Designing a small binder against an XRE family regulator

A methionine at the start of a helix lies in the middle of the site studied here, on an XRE family transcriptional regulator from Rhodobacterales. The binder is a helical protein of 72 residues. All structures are models, and all binding effects are predicted from them, not measured.

Target sequence: MNETLYPALGMAVRKHREQLGLSQSALGSRVNMARTTITNIEAGGQNIMMHQFVELANALRVKPVELLEEIGDLQAPESAEEQDPAMESLLMKLTKPIKAPKA

Starting binder: MTKEDVMKILKKYDAPIEGFAVLLGLVEKYPEKFKSEKFLDRLISYLDKKGSEYSKLKNVFIDFKKILKEEN

Computed backbone of the complex, before any changes:
Amino acid sequence: MNETLYPALGMAVRKHREQLGLSQSALGSRVNMARTTITNIEAGGQNIMMHQFVELANALRVKPVELLEEIGDLQAPESAEEQDPAMESLLMKLTKPIKAPKA
Amino acid sequence: MTKEDVMKILKKYDAPIEGFAVLLGLVEKYPEKFKSEKFLDRLISYLDKKGSEYSKLKNVFIDFKKILKEEN
Repeated sequence: MNETLYPALGMAVRKHREQLGLSQSALGSRVNMARTTITNIEAGGQNIMMHQFVELANALRVKPVELLEEIGDLQAPESAEEQDPAMESLLMKLTKPIKAPKA
Repeated sequence: MTKEDVMKILKKYDAPIEGFAVLLGLVEKYPEKFKSEKFLDRLISYLDKKGSEYSKLKNVFIDFKKILKEEN
């Protein structure tokens, strides 16, 4: 389960927002989200869709791919299965988190 | 296939980001796998058998194949 992804996203969003000197309200205005949605994102309690992620990255002046890499944690293949990961392992990683976001 | 190509495809299908973060990392770590049409065909076939709830992920790999064909 990706229970660490959204806390990592929240930390990254807060870090970049504060580096730009933006309030949560100001960031929310830039991405058409309520301030309370920004607060929930920064606390790691809000699932977001890909288009929302791209808009956040752009408003934070970070390339979306770089922000996704910052919050990602796929460094495990370097440790045990670096040569040729099993198809089943990849399928398990890819199929768990695609369900619709929580309301 | 570039990171920008992958992000463009992921944005097109607009799903929750957690699975796509995993996918992007896997593409970075194992680019040869995701350049293999045979590997992509196996992924597509597996996802097709799993049913419609994986349609977005299946379509992602179909688009990966399109990029590979355009590069070959």

That methionine is the target's Met50. The binder's first helix, the following loop and the start of its second helix gather around it, while later helices meet the target's tail around Met87 and Leu94. Each trial changes binder residues in the template, meaning the best design so far, and is compared with it.

What does I17K/V22I do to the starting design? It brings a predicted loss. Ile17, in the second helix, sits among the target's Leu5, Tyr6, Ile48, Met50 and Phe53, whereas Val22 only grazes the target. The variant cannot be placed reliably. Burying a lysine's charge in that greasy pocket is the likely cost, though the two changes are not separated.

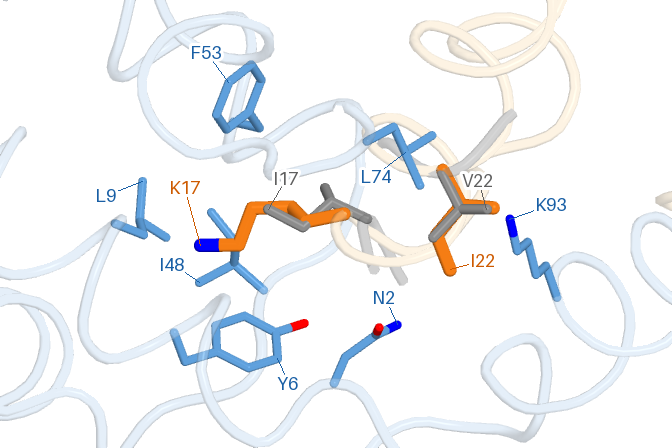
I17K/V22I overlaid on the template's pose near target Tyr6, Ile48, Phe53 and Lys93, with old side chains gray, new ones orange and target residues blue. Here and below, any dashes link polar atoms that lie close in one sampled model; a bond that most other predictions lack is treated as absent in the text.

How does A21E, in the second helix, fare? It scores below the template. Ala21 rests against the target's Leu68, and with glutamate there the binding arrangement is uncertain. An acid probably suits this nonpolar spot poorly.

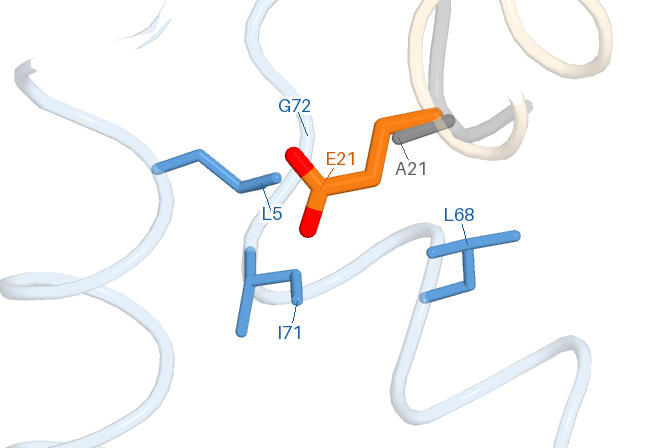
A21E overlaid on the template's pose, with target Leu5, Leu68 and Ile71.

What follows from L10V in the first helix? The predicted effect is neutral, and the template stays. Leu10 leans on the target's Met50. Valine is also hydrophobic, but its model is too uncertain to show whether that contact survives.

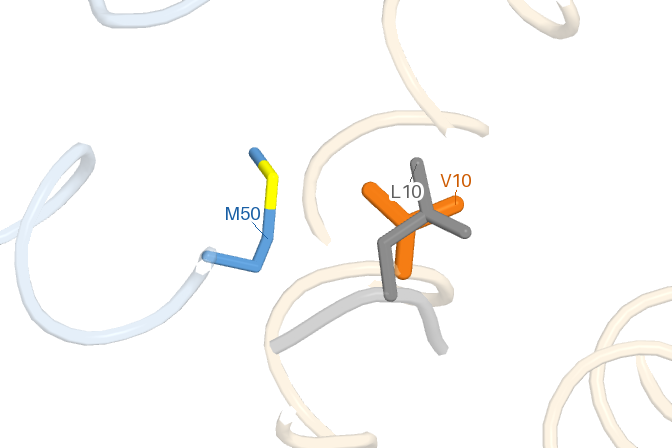
L10V beside target Met50.

And K29R, at the end of the second helix? This is a predicted gain, and it becomes the template. The lysine skims the target's Gln75 and Pro77, and the arginine only brushes Ala80. Elsewhere, binder Glu18 picks up target Leu5 and binder Lys33 picks up target Pro85. The benefit may be indirect, since arginine's own contact hardly explains it.

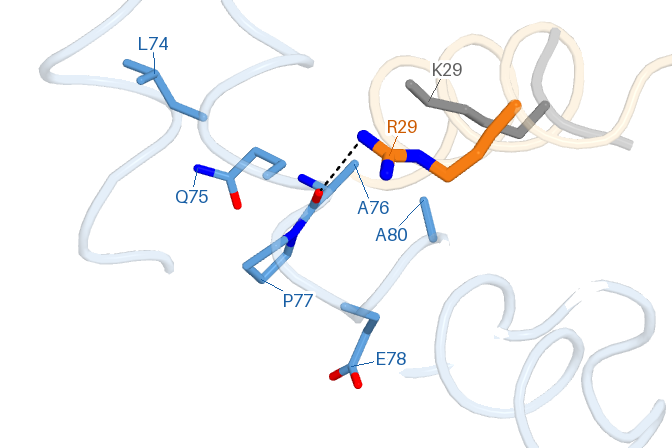
K29R with target Gln75, Pro77 and Ala80.

How does L10A/I17F compare? It gives a large predicted gain, and both changes are carried forward. Phe17 keeps isoleucine's pocket contacts and its backbone hydrogen bond to target Ile48, and also reaches target Leu9 and Leu68. Ala10 still touches target Met50, and binder Phe20 now meets target Leu68, although binder Lys3 loses its salt bridge to target Glu69. The ring plausibly fills the pocket better, perhaps with alanine making room, but the credit belongs to the pair.

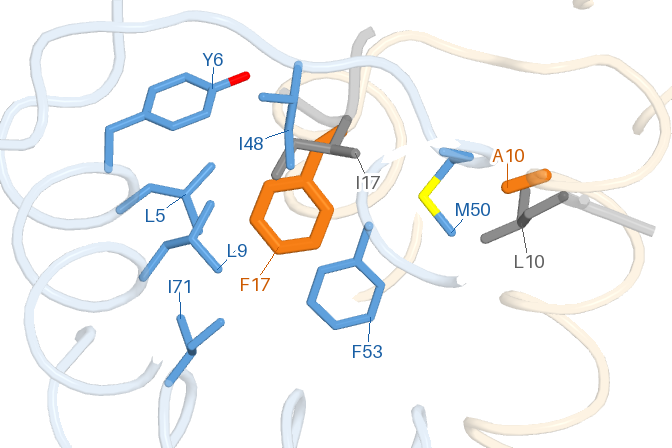
L10A/I17F with target Leu5, Tyr6, Leu9, Ile48, Met50 and Phe53.

What comes of K11L/A21H? It scores level with the template and is not kept. In the first helix, Leu11 retains lysine's contacts with target Met50 and Val54 and adds His51. His21 stays on target Leu5, as alanine now does, and forms a hydrogen bond to Gln75. Binder Phe17 loses target Met50, which may offset these additions.

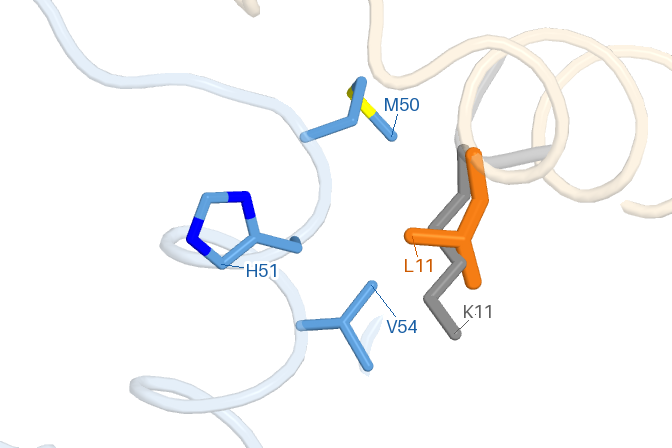
K11L with target Met50, His51 and Val54.

Where does F17I/Y30N land? It scores far below the template. Isoleucine gives up the ring's reach to target Leu9 and Leu68. Tyr30, in a binder loop, lies against target Pro85 and Leu90 and hydrogen-bonds to the backbone of Glu82, while asparagine holds no lasting contact. Either missing ring could account for the drop.

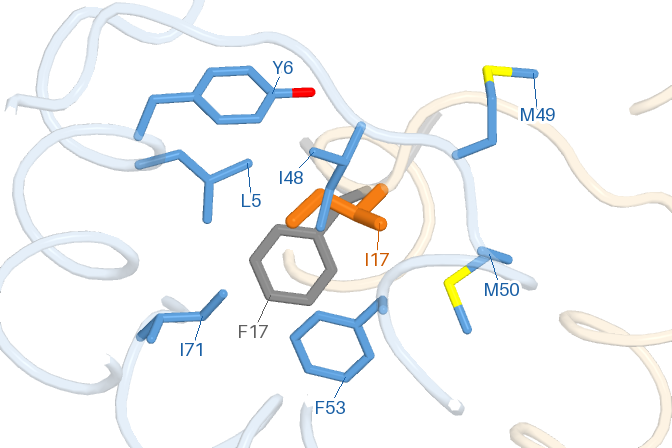
F17I with target Leu5, Tyr6, Ile48, Met50 and Phe53.

What about G19K, early in the second helix? Neither gain nor loss is predicted, so glycine stays. Lysine settles against the target's Ile98, which glycine only approaches. Next door, binder Glu18 gains a hydrogen bond to target Tyr6 but loses Asn2 and Leu5, so the exchange may simply balance.

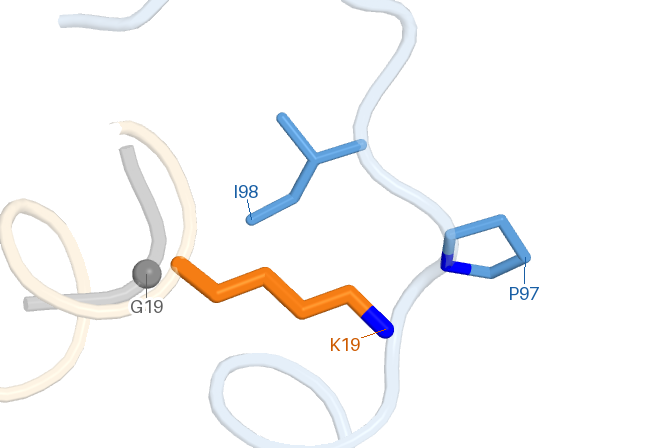
G19K with target Pro97 and Ile98.

How does A15S, in the loop after the first helix, turn out? The predicted effect is negative. Alanine and serine make the same backbone hydrogen bond to target Met50, and binder Glu4 even gains a contact with target Val65. The contacts do not explain this loss.

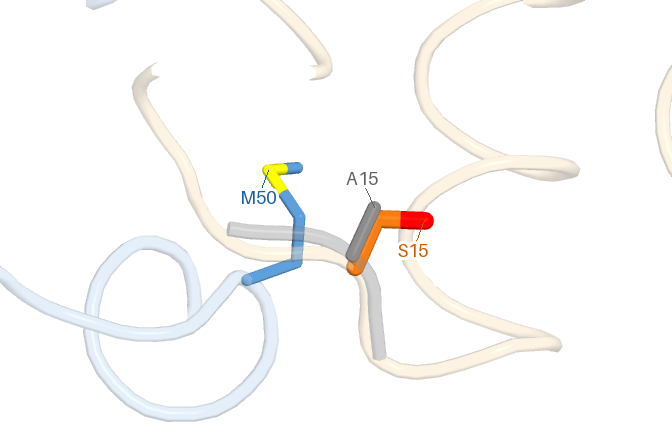
A15S beside target Met50.

What happens with A10E/L24F? A large loss is predicted. Ala10 touches target Met50, and Leu24, in the second helix, touches target Leu68. The variant has no dependable modelled position. A charge against methionine or a crowding ring against leucine could each be responsible.

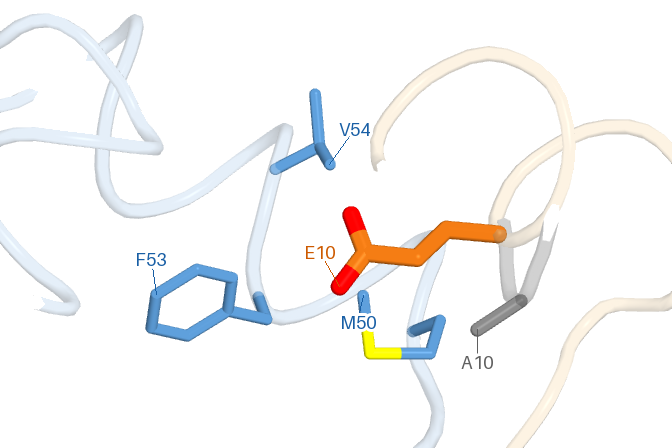
A10E overlaid on the template's pose, with target Met50, Phe53 and Val54.

What is the effect of D14A/F20A? The prediction is strongly negative. Asp14, in the binder's loop, lies against target Met49 and His51 and hydrogen-bonds to the backbone of Met50 and His51, as well as to the histidine's side chain. Phe20 covers target Met50 and Leu68. The variant's placement is unclear, but alanines can supply neither the polar anchor nor the broad nonpolar cover, and either may matter.

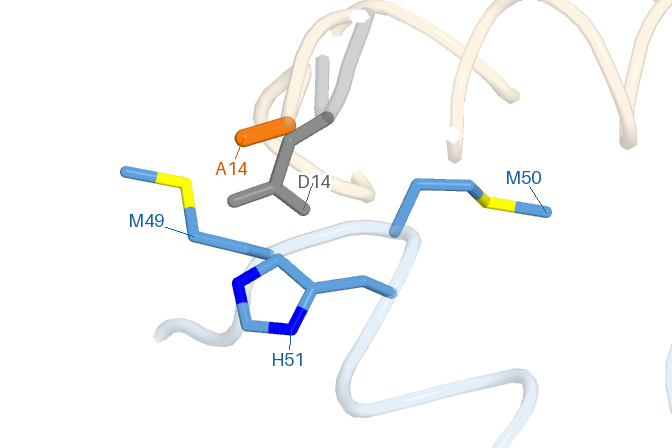
D14A with target Met49, Met50 and His51.

How does the binder respond to E18P/K33F? It falls far below the template in the prediction. Glu18 touches target Asn2, Leu5 and Tyr6, with a backbone hydrogen bond to Tyr6. Lys33, in the third helix, forms a salt bridge with target Asp84. No trustworthy complex emerges. Proline has no backbone NH to donate and phenylalanine no charge, so both changes are suspect.

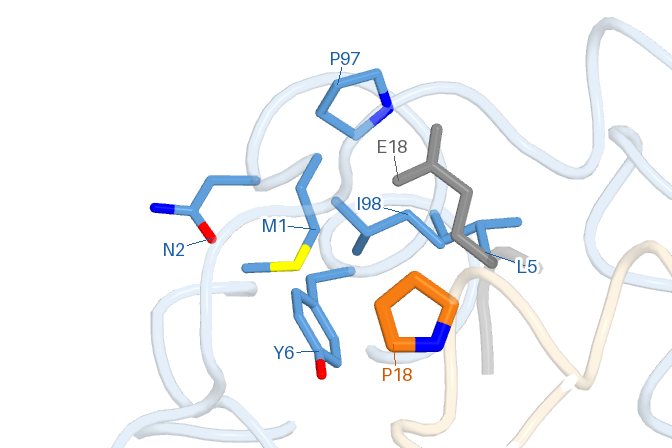
E18P with target Asn2, Leu5, Tyr6 and Pro97.

What does K3S/E18R bring? The result is a predicted loss. Lys3, in the first helix, touches target Glu69, while serine finds no stable partner. Arg18 keeps target Leu5 and the backbone bond to Tyr6, trading Asn2 for Ile98. Removing a positive charge near Glu69 may hurt, but so may reversing the charge at position 18.

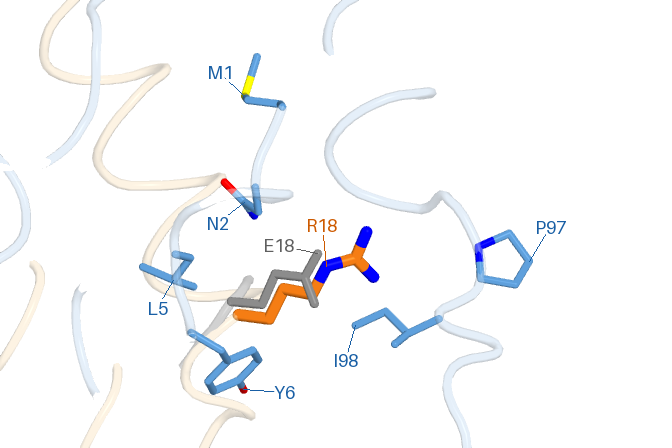
E18R with target Asn2, Leu5, Tyr6 and Ile98.

Where does F17I/G19A stand? It is a large predicted loss. Ala19 only skirts target Leu94, Pro97 and Ile98. Ile17 adds target Met49 but again misses Leu9 and Leu68, and binder Phe20 again leaves target Leu68. Both trials that restore isoleucine fall steeply, and position 19 tolerates lysine, so the missing ring is the likelier cause.

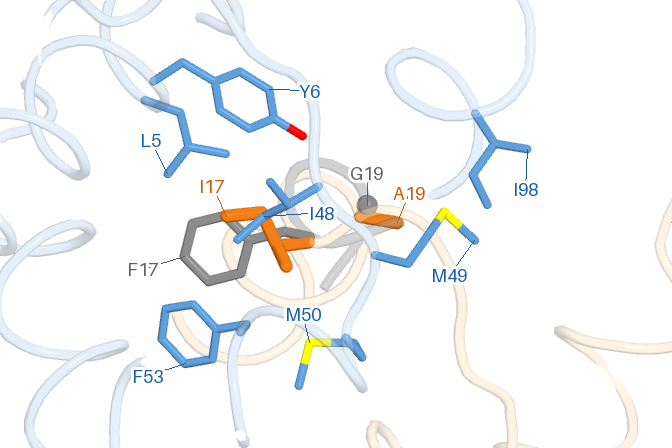
F17I/G19A with target Leu5, Tyr6, Ile48, Phe53 and Ile98.

What about F17Y/L43M? This pair scores far below the template. Phe17 occupies the hydrophobic pocket, and Leu43, in the fourth helix, rests on target Met87 and Leu91. The new contacts cannot be established. Tyrosine's hydroxyl may be buried without a partner, though a cost from the methionine cannot be excluded.

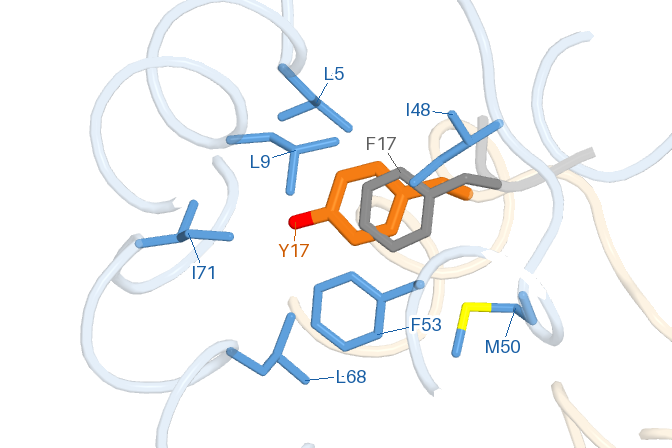
F17Y with target Leu5, Leu9, Ile48, Phe53 and Leu68.

How does T2N/A15M do? It scores above the template, and both changes are kept. Neither threonine nor asparagine at position 2 holds onto the target, and Met15 makes the same backbone bond to target Met50 as alanine. Binder Phe17 loses target Met50, but salt bridges form from binder Lys3 to target Glu69 and from binder Glu53 to target Lys99. A subtle repositioning may underlie the gain, which cannot be assigned to either change.

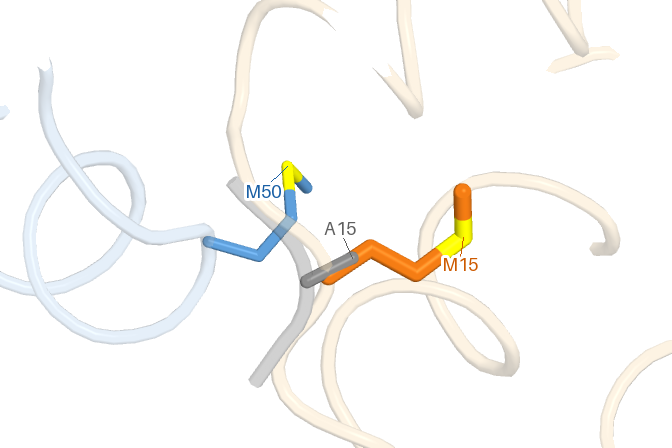
A15M beside target Met50.

What follows from M7E/L68I? Its predicted effect is negative. Met7, in the first helix, spans target Pro64, Val65 and Leu68, and glutamate keeps only the first two. Binder position 68 makes no persistent target contact with either side chain, and binder Phe17 loses target Ile71. An acid on this nonpolar patch is the more plausible cause, though it is not tested alone.

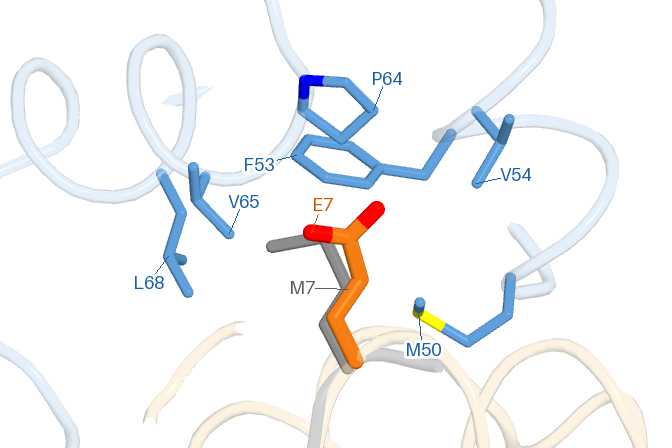
M7E with target Pro64, Val65 and Leu68.

And M7L/R29K? The predicted result is about even, leaving the template in place. Leu7 keeps target Pro64 and exchanges Val65 and Leu68 for Met50, while binder Leu24 takes up target Leu68. Lys29 lacks the hydrogen bond that arginine now makes to the backbone of target Ser79. Either leucine compensates, or arginine matters less in this setting.

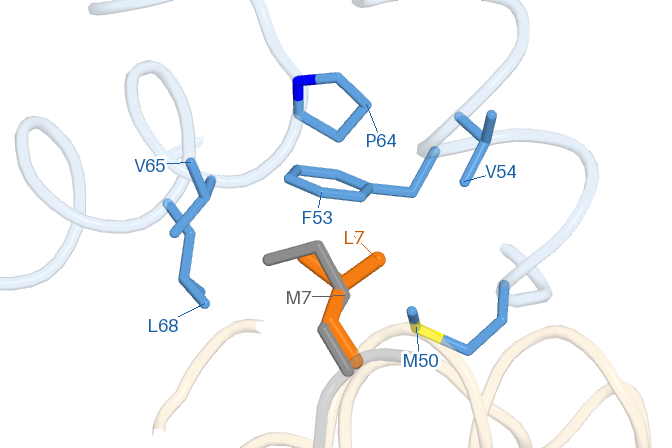
M7L with target Met50, Pro64, Val65 and Leu68.

What does K11L/G19K do? It scores on a par with the template and is not adopted. Leu11 again adds target His51. Lys19 reaches target Leu94 and Ile98 and hydrogen-bonds to the backbone of Lys96, but binder Glu18 loses target Pro97 and binder Glu53 loses its bridge to target Lys99. The new contacts appear to replace old ones without net benefit.

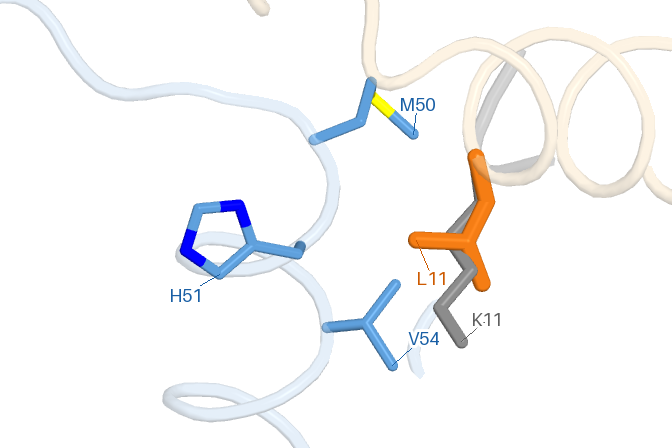
K11L with target Met50, His51 and Val54.

The best design overall carries T2N/L10A/A15M/I17F/K29R. It scores far above the start, and its interface is modelled with confidence.

Final binder: MNKEDVMKIAKKYDMPFEGFAVLLGLVERYPEKFKSEKFLDRLISYLDKKGSEYSKLKNVFIDFKKILKEEN

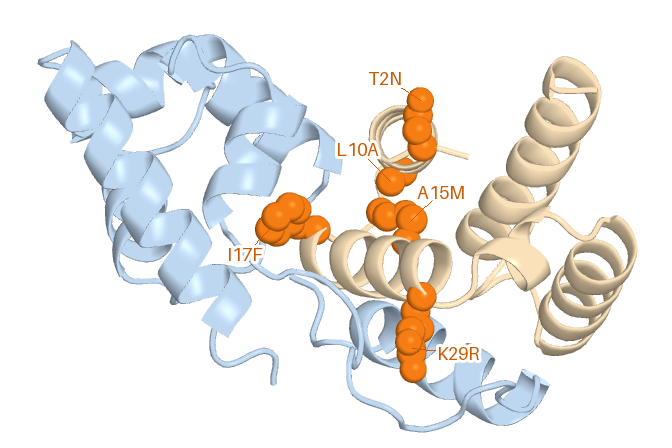
The final complex, with the target pale blue, the binder pale orange and side chains that differ from the start as orange spheres.

The predictions favor, above all, phenylalanine at binder position 17, in the pocket lined by target Leu5, Tyr6, Leu9, Ile48, Phe53, Leu68 and Ile71. Around target Met50 they favor a small Ala10, an aromatic Phe20 and the hydrogen bonds of Asp14 and the backbone at position 15. Binder position 7 suits methionine or leucine, facing target Pro64.

At the edges, the favored design pairs binder Lys3, Lys33 and Glu53 with target Glu69, Asp84 and Lys99, and keeps Glu18 beside target Tyr6. Binder Arg29 and Tyr30 bond to the backbone of the target's tail. Binder Leu23, Leu26, Phe39, Leu43, Leu57 and Phe61 give nonpolar cover to target Met87, Leu90, Leu91 and Leu94, although this patch is little tested.

The predictions disfavor glutamate at binder position 21 and serine at 15. On evidence from paired changes, they also argue against lysine, tyrosine or isoleucine at 17, acids at 7 and 10, proline at 18, and trimming Asp14 and Phe20 together. Extra contacts at positions 11 and 19 bring no predicted advantage.